Nanobody Substitutions against a CHRD Domain-Containing Protein

The target was a CHRD domain-containing protein from a Chitinophagaceae bacterium, and its sequence, which may be one domain of the full protein, was: MSSRLFTPFNIFKSGVIRVLAFASISLSMATGCSKDDQLTLRNEEFPITAVAGSGVSGTVFIAENLDSTFTITVKLNSTVKDTVHIMNIYNSGQSGNADISVKLVDIIGTGSAAIGETKNITQIIQNTGNYESVNYDEVLRNSKTLKVFYSKNQPDSLIAMATVGR
The binder was a nanobody, and the first template had the sequence: QVQLQESGGGLVQAGGSLRLSCAASGTSLSGLNVGWYRQAPGKERELVAGILVSNHAPYADSVKSRFTISRDNAKNTVYLQMNSLKPEDTAVYYCAATEIRDADRIYWGQGTQVTVSS
All structures and all shifts in binding described here came from computation; none was measured at the bench.

The first mutant carried one substitution, R101L, in CDR3 of the binder. Our model suggested that R101L hinders recognition of the target, so the template stayed as it was. In the template, the binder's Arg101 packed against the target's Asp156 and formed a salt bridge with it. For Leu101 the model gave no reliable placement. Leucine has no charge, so it could not have kept the salt bridge, and that loss probably accounts for at least part of the decline.

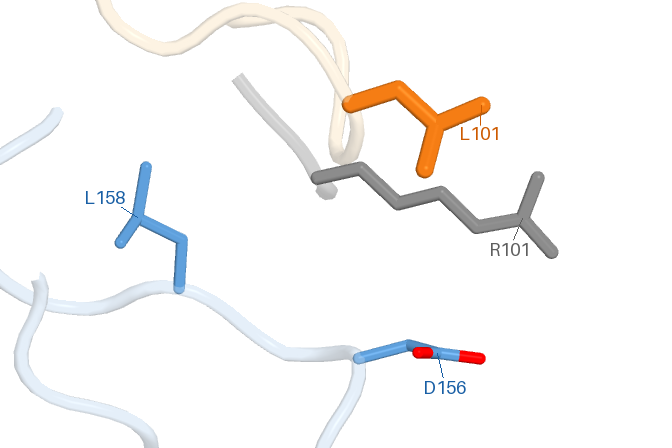
Close-up of R101L, with the old side chain in gray, the new one in orange and the target's Asp156 and Leu158 in blue. In every panel, a dashed line is a polar contact in that particular model; the text follows the consensus of the predictions, so the two can differ.

The second mutant carried G50L, in CDR2. What it was predicted to do to binding, relative to the template, was reduce it, and by a wide margin. The template was kept. The binder's Gly50 had made only slight contact with the target's Gly53, so little direct contact was there to lose. The mutant's interface could not be placed with confidence. Glycine has no side chain, and a likely reading is that this spot, close to the target, had no room for the bulk of leucine.

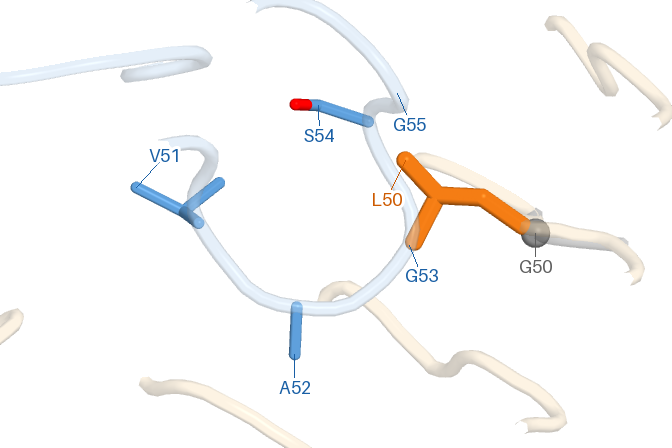
Close-up of G50L, with the target's Val51, Ala52, Gly53, Ser54 and Gly55.

The third mutant combined G50F in CDR2 with T98S in CDR3. With this pair, the predicted hold of the binder on the target loosened greatly, and the template again stood. Gly50 had only grazed Gly53 of the target, while Thr98 had packed on the target's Ala52. Neither new side chain received a trustworthy position. The two substitutions came together, so the result cannot be assigned to one of them. Still, G50L had failed alone at the same glycine, and phenylalanine is larger still, so crowding at position 50 is a reasonable suspicion.

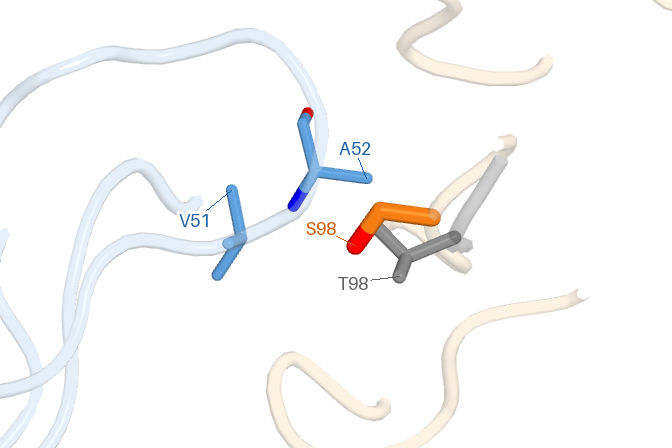
Close-up of T98S, with the target's Val51 and Ala52.

The next mutant carried D104L, in CDR3. It yielded a binder that, compared to the template, was predicted to grip the target more firmly, and it became the new template. Asp104 had made no lasting contact with the target. Leu104 packed on the target's Thr49, Val51 and Met161. Valine and methionine are both nonpolar, so leucine probably suited this patch better than a charged aspartate, which would have had to give up water with nothing evident in return.

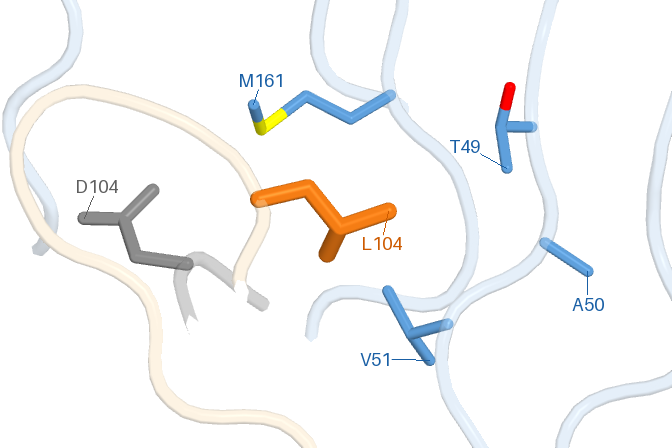
Close-up of D104L, with the target's Thr49, Ala50, Val51 and Met161.

The mutant that followed, built on the D104L template, paired L52F in CDR2 with A96S in CDR3. Seemingly, its affinity for the target, compared with that of the template, was far lower by prediction, and the template did not change. Leu52 had packed on the target's Gly53 and Ser54, and Ala96 had made a marginal contact with Ala52. Neither replacement could be located reliably. Phenylalanine is bulkier than leucine and may have fitted poorly against that loop, but A96S was present too, so the cause stays open.

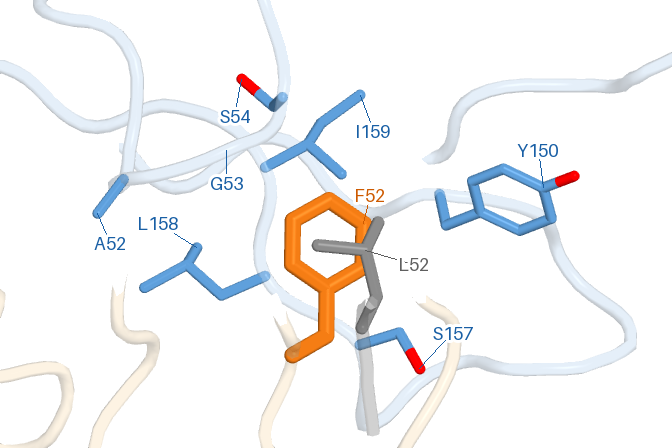
Close-up of L52F, with the target's Ala52, Gly53, Ser54, Tyr150, Ser157, Leu158 and Ile159.

Another double mutant brought P58Y in CDR2 together with R101T in CDR3. Our model suggested that the pair severely hinders recognition of the target, and the template was retained. Pro58 had packed on the target's Ser54. Arg101 no longer had a stable partner in this template, its earlier salt bridge to Asp156 being absent from the modelled interface. No dependable arrangement emerged for Tyr58 or Thr101. The large tyrosine may have been hard to fit beside Ser54, though the pairing leaves this unproven.

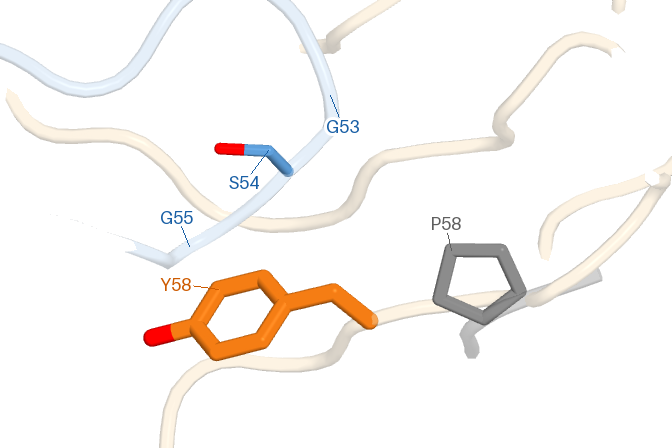
Close-up of P58Y, with the target's Gly53, Ser54 and Gly55.

The next mutant joined N33F in CDR1 to L104W in CDR3. What it was predicted to do to binding, relative to the template, was reduce it drastically, so the template remained. The side chain of Asn33 had hydrogen-bonded to the backbone of the target's Leu158, and the residue had also packed on Val51. Leu104 had covered Thr49, Val51 and Met161. The model was unsure where either aromatic replacement would sit. Phenylalanine cannot make the hydrogen bond of asparagine, and tryptophan is much larger than leucine; either change, or both, could have done the damage.

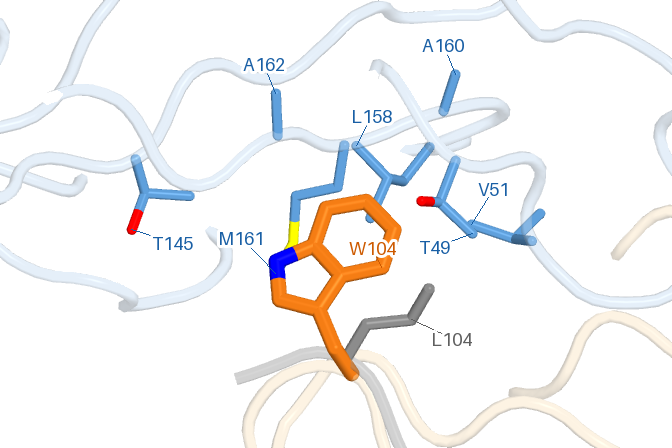
Close-up of L104W, with the target's Thr49, Val51, Thr145, Leu158, Ala160, Met161 and Ala162.

A single substitution, N33I in CDR1, came next. With N33I, the predicted hold of the binder on the target loosened greatly, and the template was left unchanged. The contacts at stake were the same: a side-chain hydrogen bond to the backbone of Leu158 and packing on Val51. Isoleucine is nonpolar and cannot form that bond, which is the likeliest reason for the loss. This mutant had no second substitution to share the blame, so it showed that position 33 alone could undo the predicted interface.

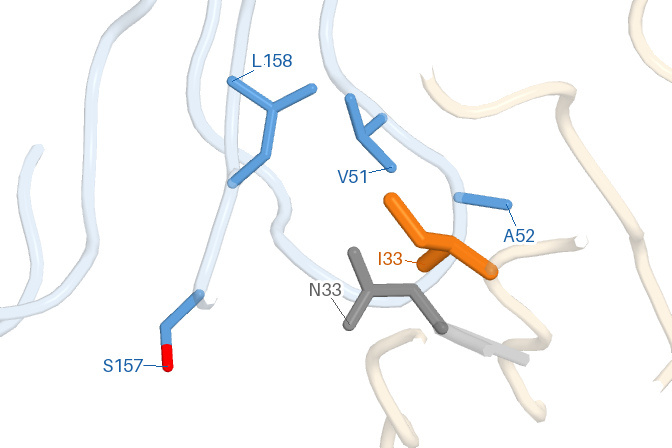
Close-up of N33I, with the target's Val51, Ala52, Ser157 and Leu158.

The next mutant carried A103P, in CDR3. It yielded a binder that, compared to the template, was predicted to grip the target far less firmly, and the template stood. Ala103 had only brushed the target's Met161, and Pro103 could not be positioned with any confidence. So small a lost contact does not explain so large a drop. Proline does restrict the backbone, and a changed loop shape is one possibility, but the contacts do not show it.

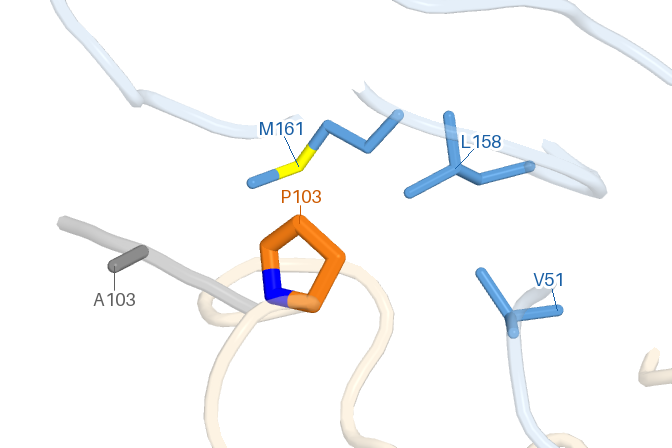
Close-up of A103P, with the target's Val51, Leu158 and Met161.

Two CDR3 substitutions then came together, T98S and R101L. Seemingly, the double mutant's affinity for the target, compared with that of the template, was higher by prediction, and it became the new template. Ser98 kept the side-chain hydrogen bond to the backbone of the target's Ala52 but lost the packing of Thr98 on Val51. Position 101 had no lasting contact before or after. Elsewhere, Asn33 lost its hydrogen bond to Leu158. These contacts do not explain the gain, and neither substitution can be credited with it. R101L had been unfavorable in the first template, where Arg101 still had its salt bridge to lose.

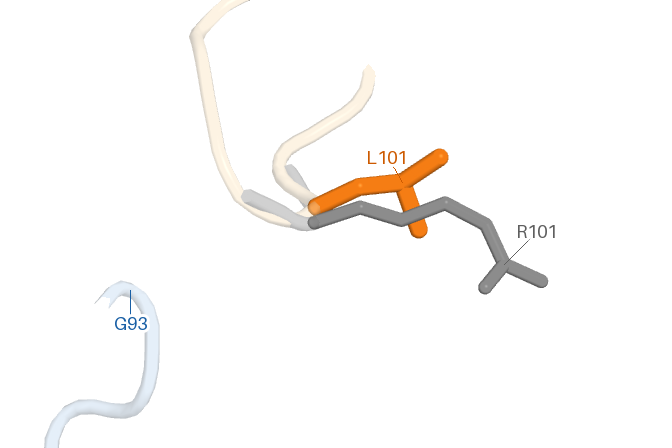
Close-up of R101L, with the target's Gly93.

On this newer template, a mutant combined L52F in CDR2 with S98D in CDR3. Our model suggested that the pair strongly hinders recognition of the target, so the template was kept. Leu52 had packed on Gly53 and Ser54, and the side chain of Ser98 had hydrogen-bonded to the backbone of Ala52. The model reached no firm answer for Phe52 or Asp98. The extra bulk at 52 and the new negative charge at 98 are both plausible culprits, and this mutant does not separate them.

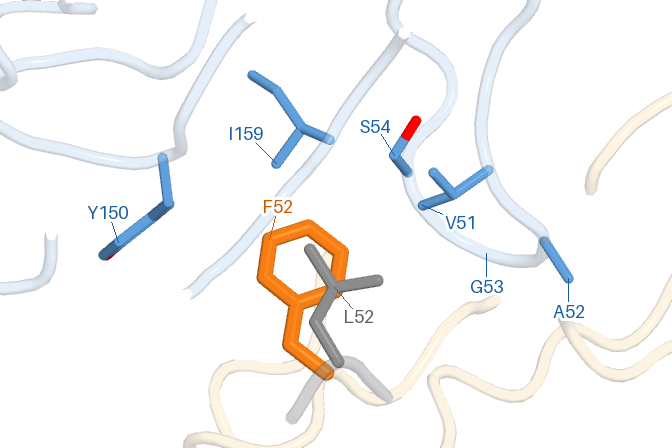
Close-up of L52F, with the target's Val51, Ala52, Gly53, Ser54, Tyr150 and Ile159.

The following mutant held H56I in CDR2 and L101E in CDR3. What it was predicted to do to binding, relative to the template, was essentially nothing, and the template was not replaced. His56 had packed on the target's Val80 and Tyr150; Ile56 packed on Tyr150 and Gln154 instead. Ser54 of the binder exchanged its packing on Tyr150 for a hydrogen bond to the target's Ser157. Position 101 lacked a stable partner with either residue. Contacts lost and contacts gained seem to have roughly balanced.

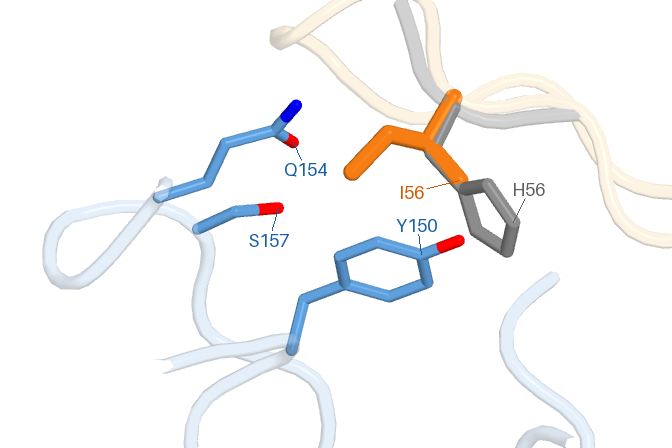
Close-up of H56I, with the target's Tyr150, Gln154 and Ser157.

Next came P58R in CDR2 with L104G in CDR3. With this pair, the predicted hold of the binder on the target loosened greatly, and the template stayed in place. Arg58 in fact gained contacts, packing on Ser54 and Val80 and hydrogen-bonding to the backbone of Ser54. Leu104 had packed on Met161, whereas Gly104, with no side chain, scarcely met it. The loss of that nonpolar contact is the likelier cause, although P58R cannot be cleared, since the two were not tested apart.

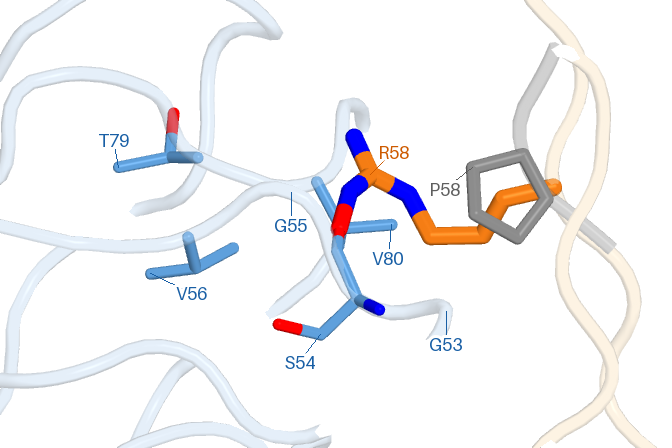
Close-up of P58R, with the target's Gly53, Ser54, Gly55, Val56, Thr79 and Val80.

H56I then returned, this time with I106F in CDR3. The mutant yielded a binder that, compared to the template, was predicted to grip the target more firmly, and it became the new template. Ile56 again moved from Val80 and Tyr150 to Tyr150 and Gln154. Ile106 had hardly met Ala50, whereas Phe106 packed on the target's Val51 and Ala52, probably because its larger nonpolar side chain covered more of that surface. H56I had made no difference alongside L101E, which hints that I106F mattered more here, but I106F was never tried alone.

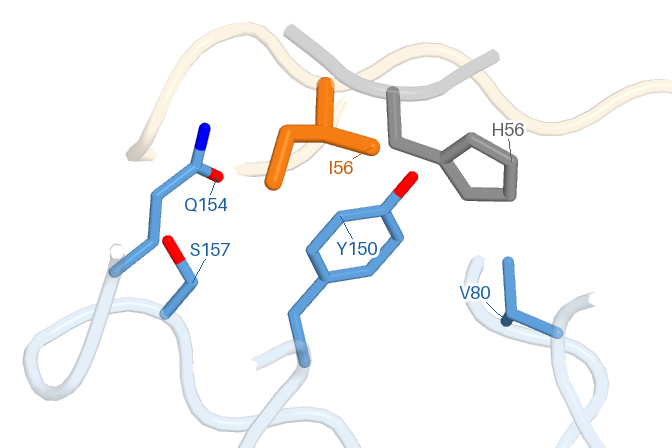
Close-up of H56I, with the target's Val80, Tyr150, Gln154 and Ser157.

A single substitution in CDR2, P58L, was next. Seemingly, the mutant's affinity for the target, compared with that of the template, was about the same by prediction, and the template was carried on. Pro58 had made only faint contact with Gly53 and Ser54 in this template. Leu58 packed on Ser54 and Val80, but Leu52 lost its packing on Gly53. The new contact and the lost one may have offset each other.

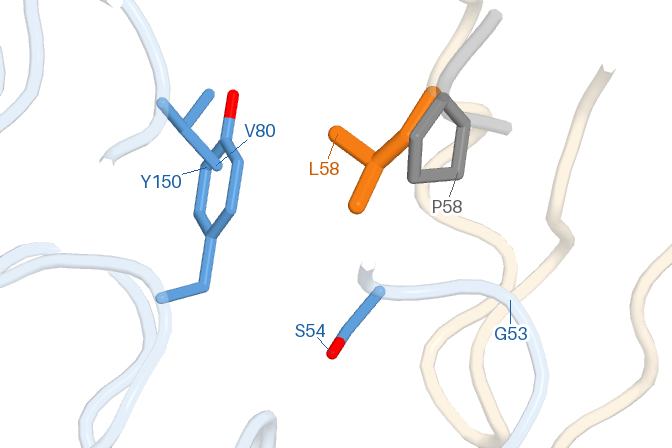
Close-up of P58L, with the target's Gly53, Ser54, Val80 and Tyr150.

Another mutant put S98N and A103P together in CDR3. Our model suggested that the pair hinders recognition of the target, and the template did not change. Asn98 still packed on Ala52 but lost the hydrogen bond to its backbone. Pro103 packed on Leu158 and Met161, more contact than Ala103 had made. Meanwhile Asn33 and Leu104 both lost packing on Val51, and Ile100 lost its packing on Leu158. These scattered losses probably outweighed the gain at 103, but the blame cannot be divided between the two substitutions.

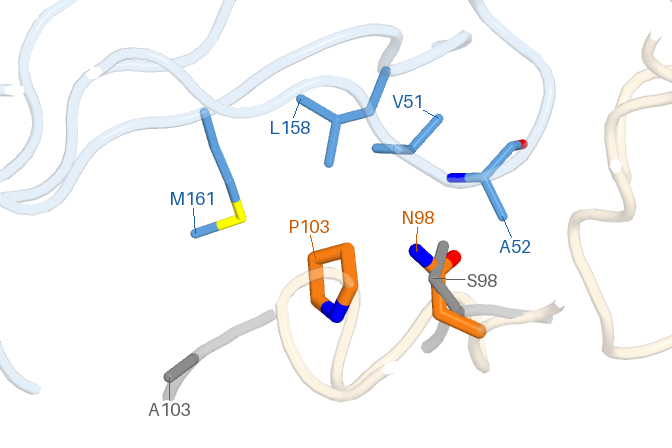
Close-up of S98N and A103P, with the target's Val51, Ala52, Leu158 and Met161.

The last mutant paired L52A in CDR2 with S98A in CDR3. What it was predicted to do to binding, relative to the template, was reduce it severely, so the template stood. Leu52 had packed on Gly53 and Ser54, and Ser98 had packed on Ala52 and hydrogen-bonded to its backbone. Neither alanine was placed with confidence. Alanine is smaller than leucine and lacks the hydroxyl group of serine, so either position, or both, could have cost the binder its hold.

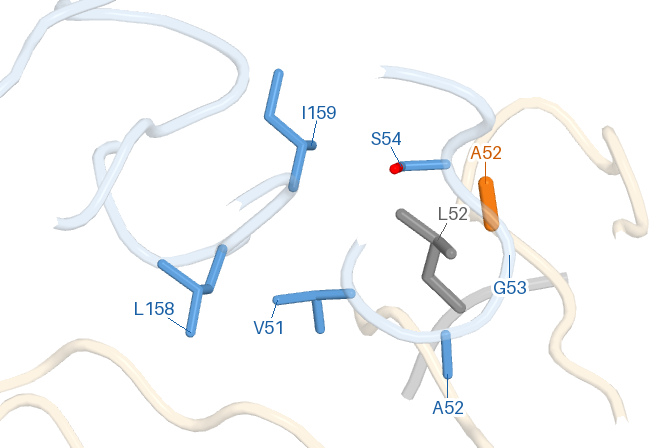
Close-up of L52A, with the target's Val51, Ala52, Gly53, Ser54, Leu158 and Ile159.

The best design overall was therefore the H56I and I106F mutant, which also carried D104L, T98S and R101L. It was predicted to bind far better than the starting nanobody, with moderate confidence in its modelled interface. Its sequence was: QVQLQESGGGLVQAGGSLRLSCAASGTSLSGLNVGWYRQAPGKERELVAGILVSNIAPYADSVKSRFTISRDNAKNTVYLQMNSLKPEDTAVYYCAASEILDALRFYWGQGTQVTVSS

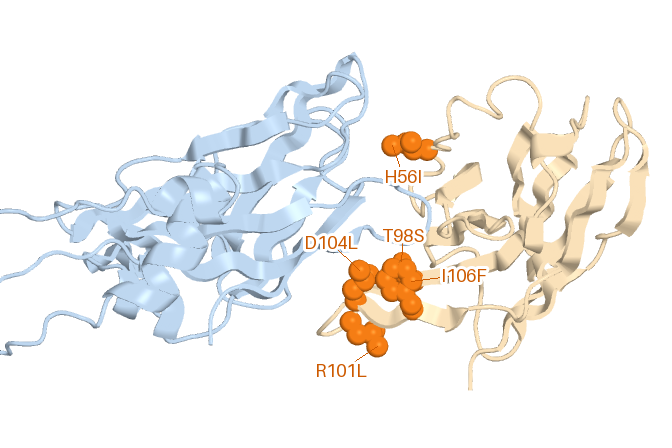
The whole final complex, with the target in pale blue, the binder in pale orange and the side chains that differ from the start as orange spheres.

What did this target seem to want from a binder? The predictions favor a nonpolar CDR3 surface against the target's Thr49, Val51, Ala52 and Met161. At position 104, leucine was the clearest gain, since D104L was tested alone; glycine and tryptophan there appeared only in pairs that fared badly. Phenylalanine at 106 looks helpful for the same reason, with the doubt that it arrived alongside H56I.

In CDR2, the predictions favor leaving Gly50 without a side chain and keeping Leu52 on the Gly53 and Ser54 loop. Leucine at 50 failed alone. Both larger and smaller residues at 52 failed, though always in company. Position 56 accepted isoleucine, and position 58 accepted leucine at no predicted gain.

Asn33 is best left alone, since isoleucine there was enough to spoil the prediction, even though its hydrogen bond to Leu158 was missing from the final model. A small side chain with a hydroxyl group seems to suit position 98, where serine bonded to the backbone of Ala52; aspartate, asparagine and alanine all fell short there, each with a partner substitution. Proline at 103 is best avoided. Arginine at 101 was worth keeping only while it had Asp156 to pair with, a reminder that the value of a residue depends on the template around it.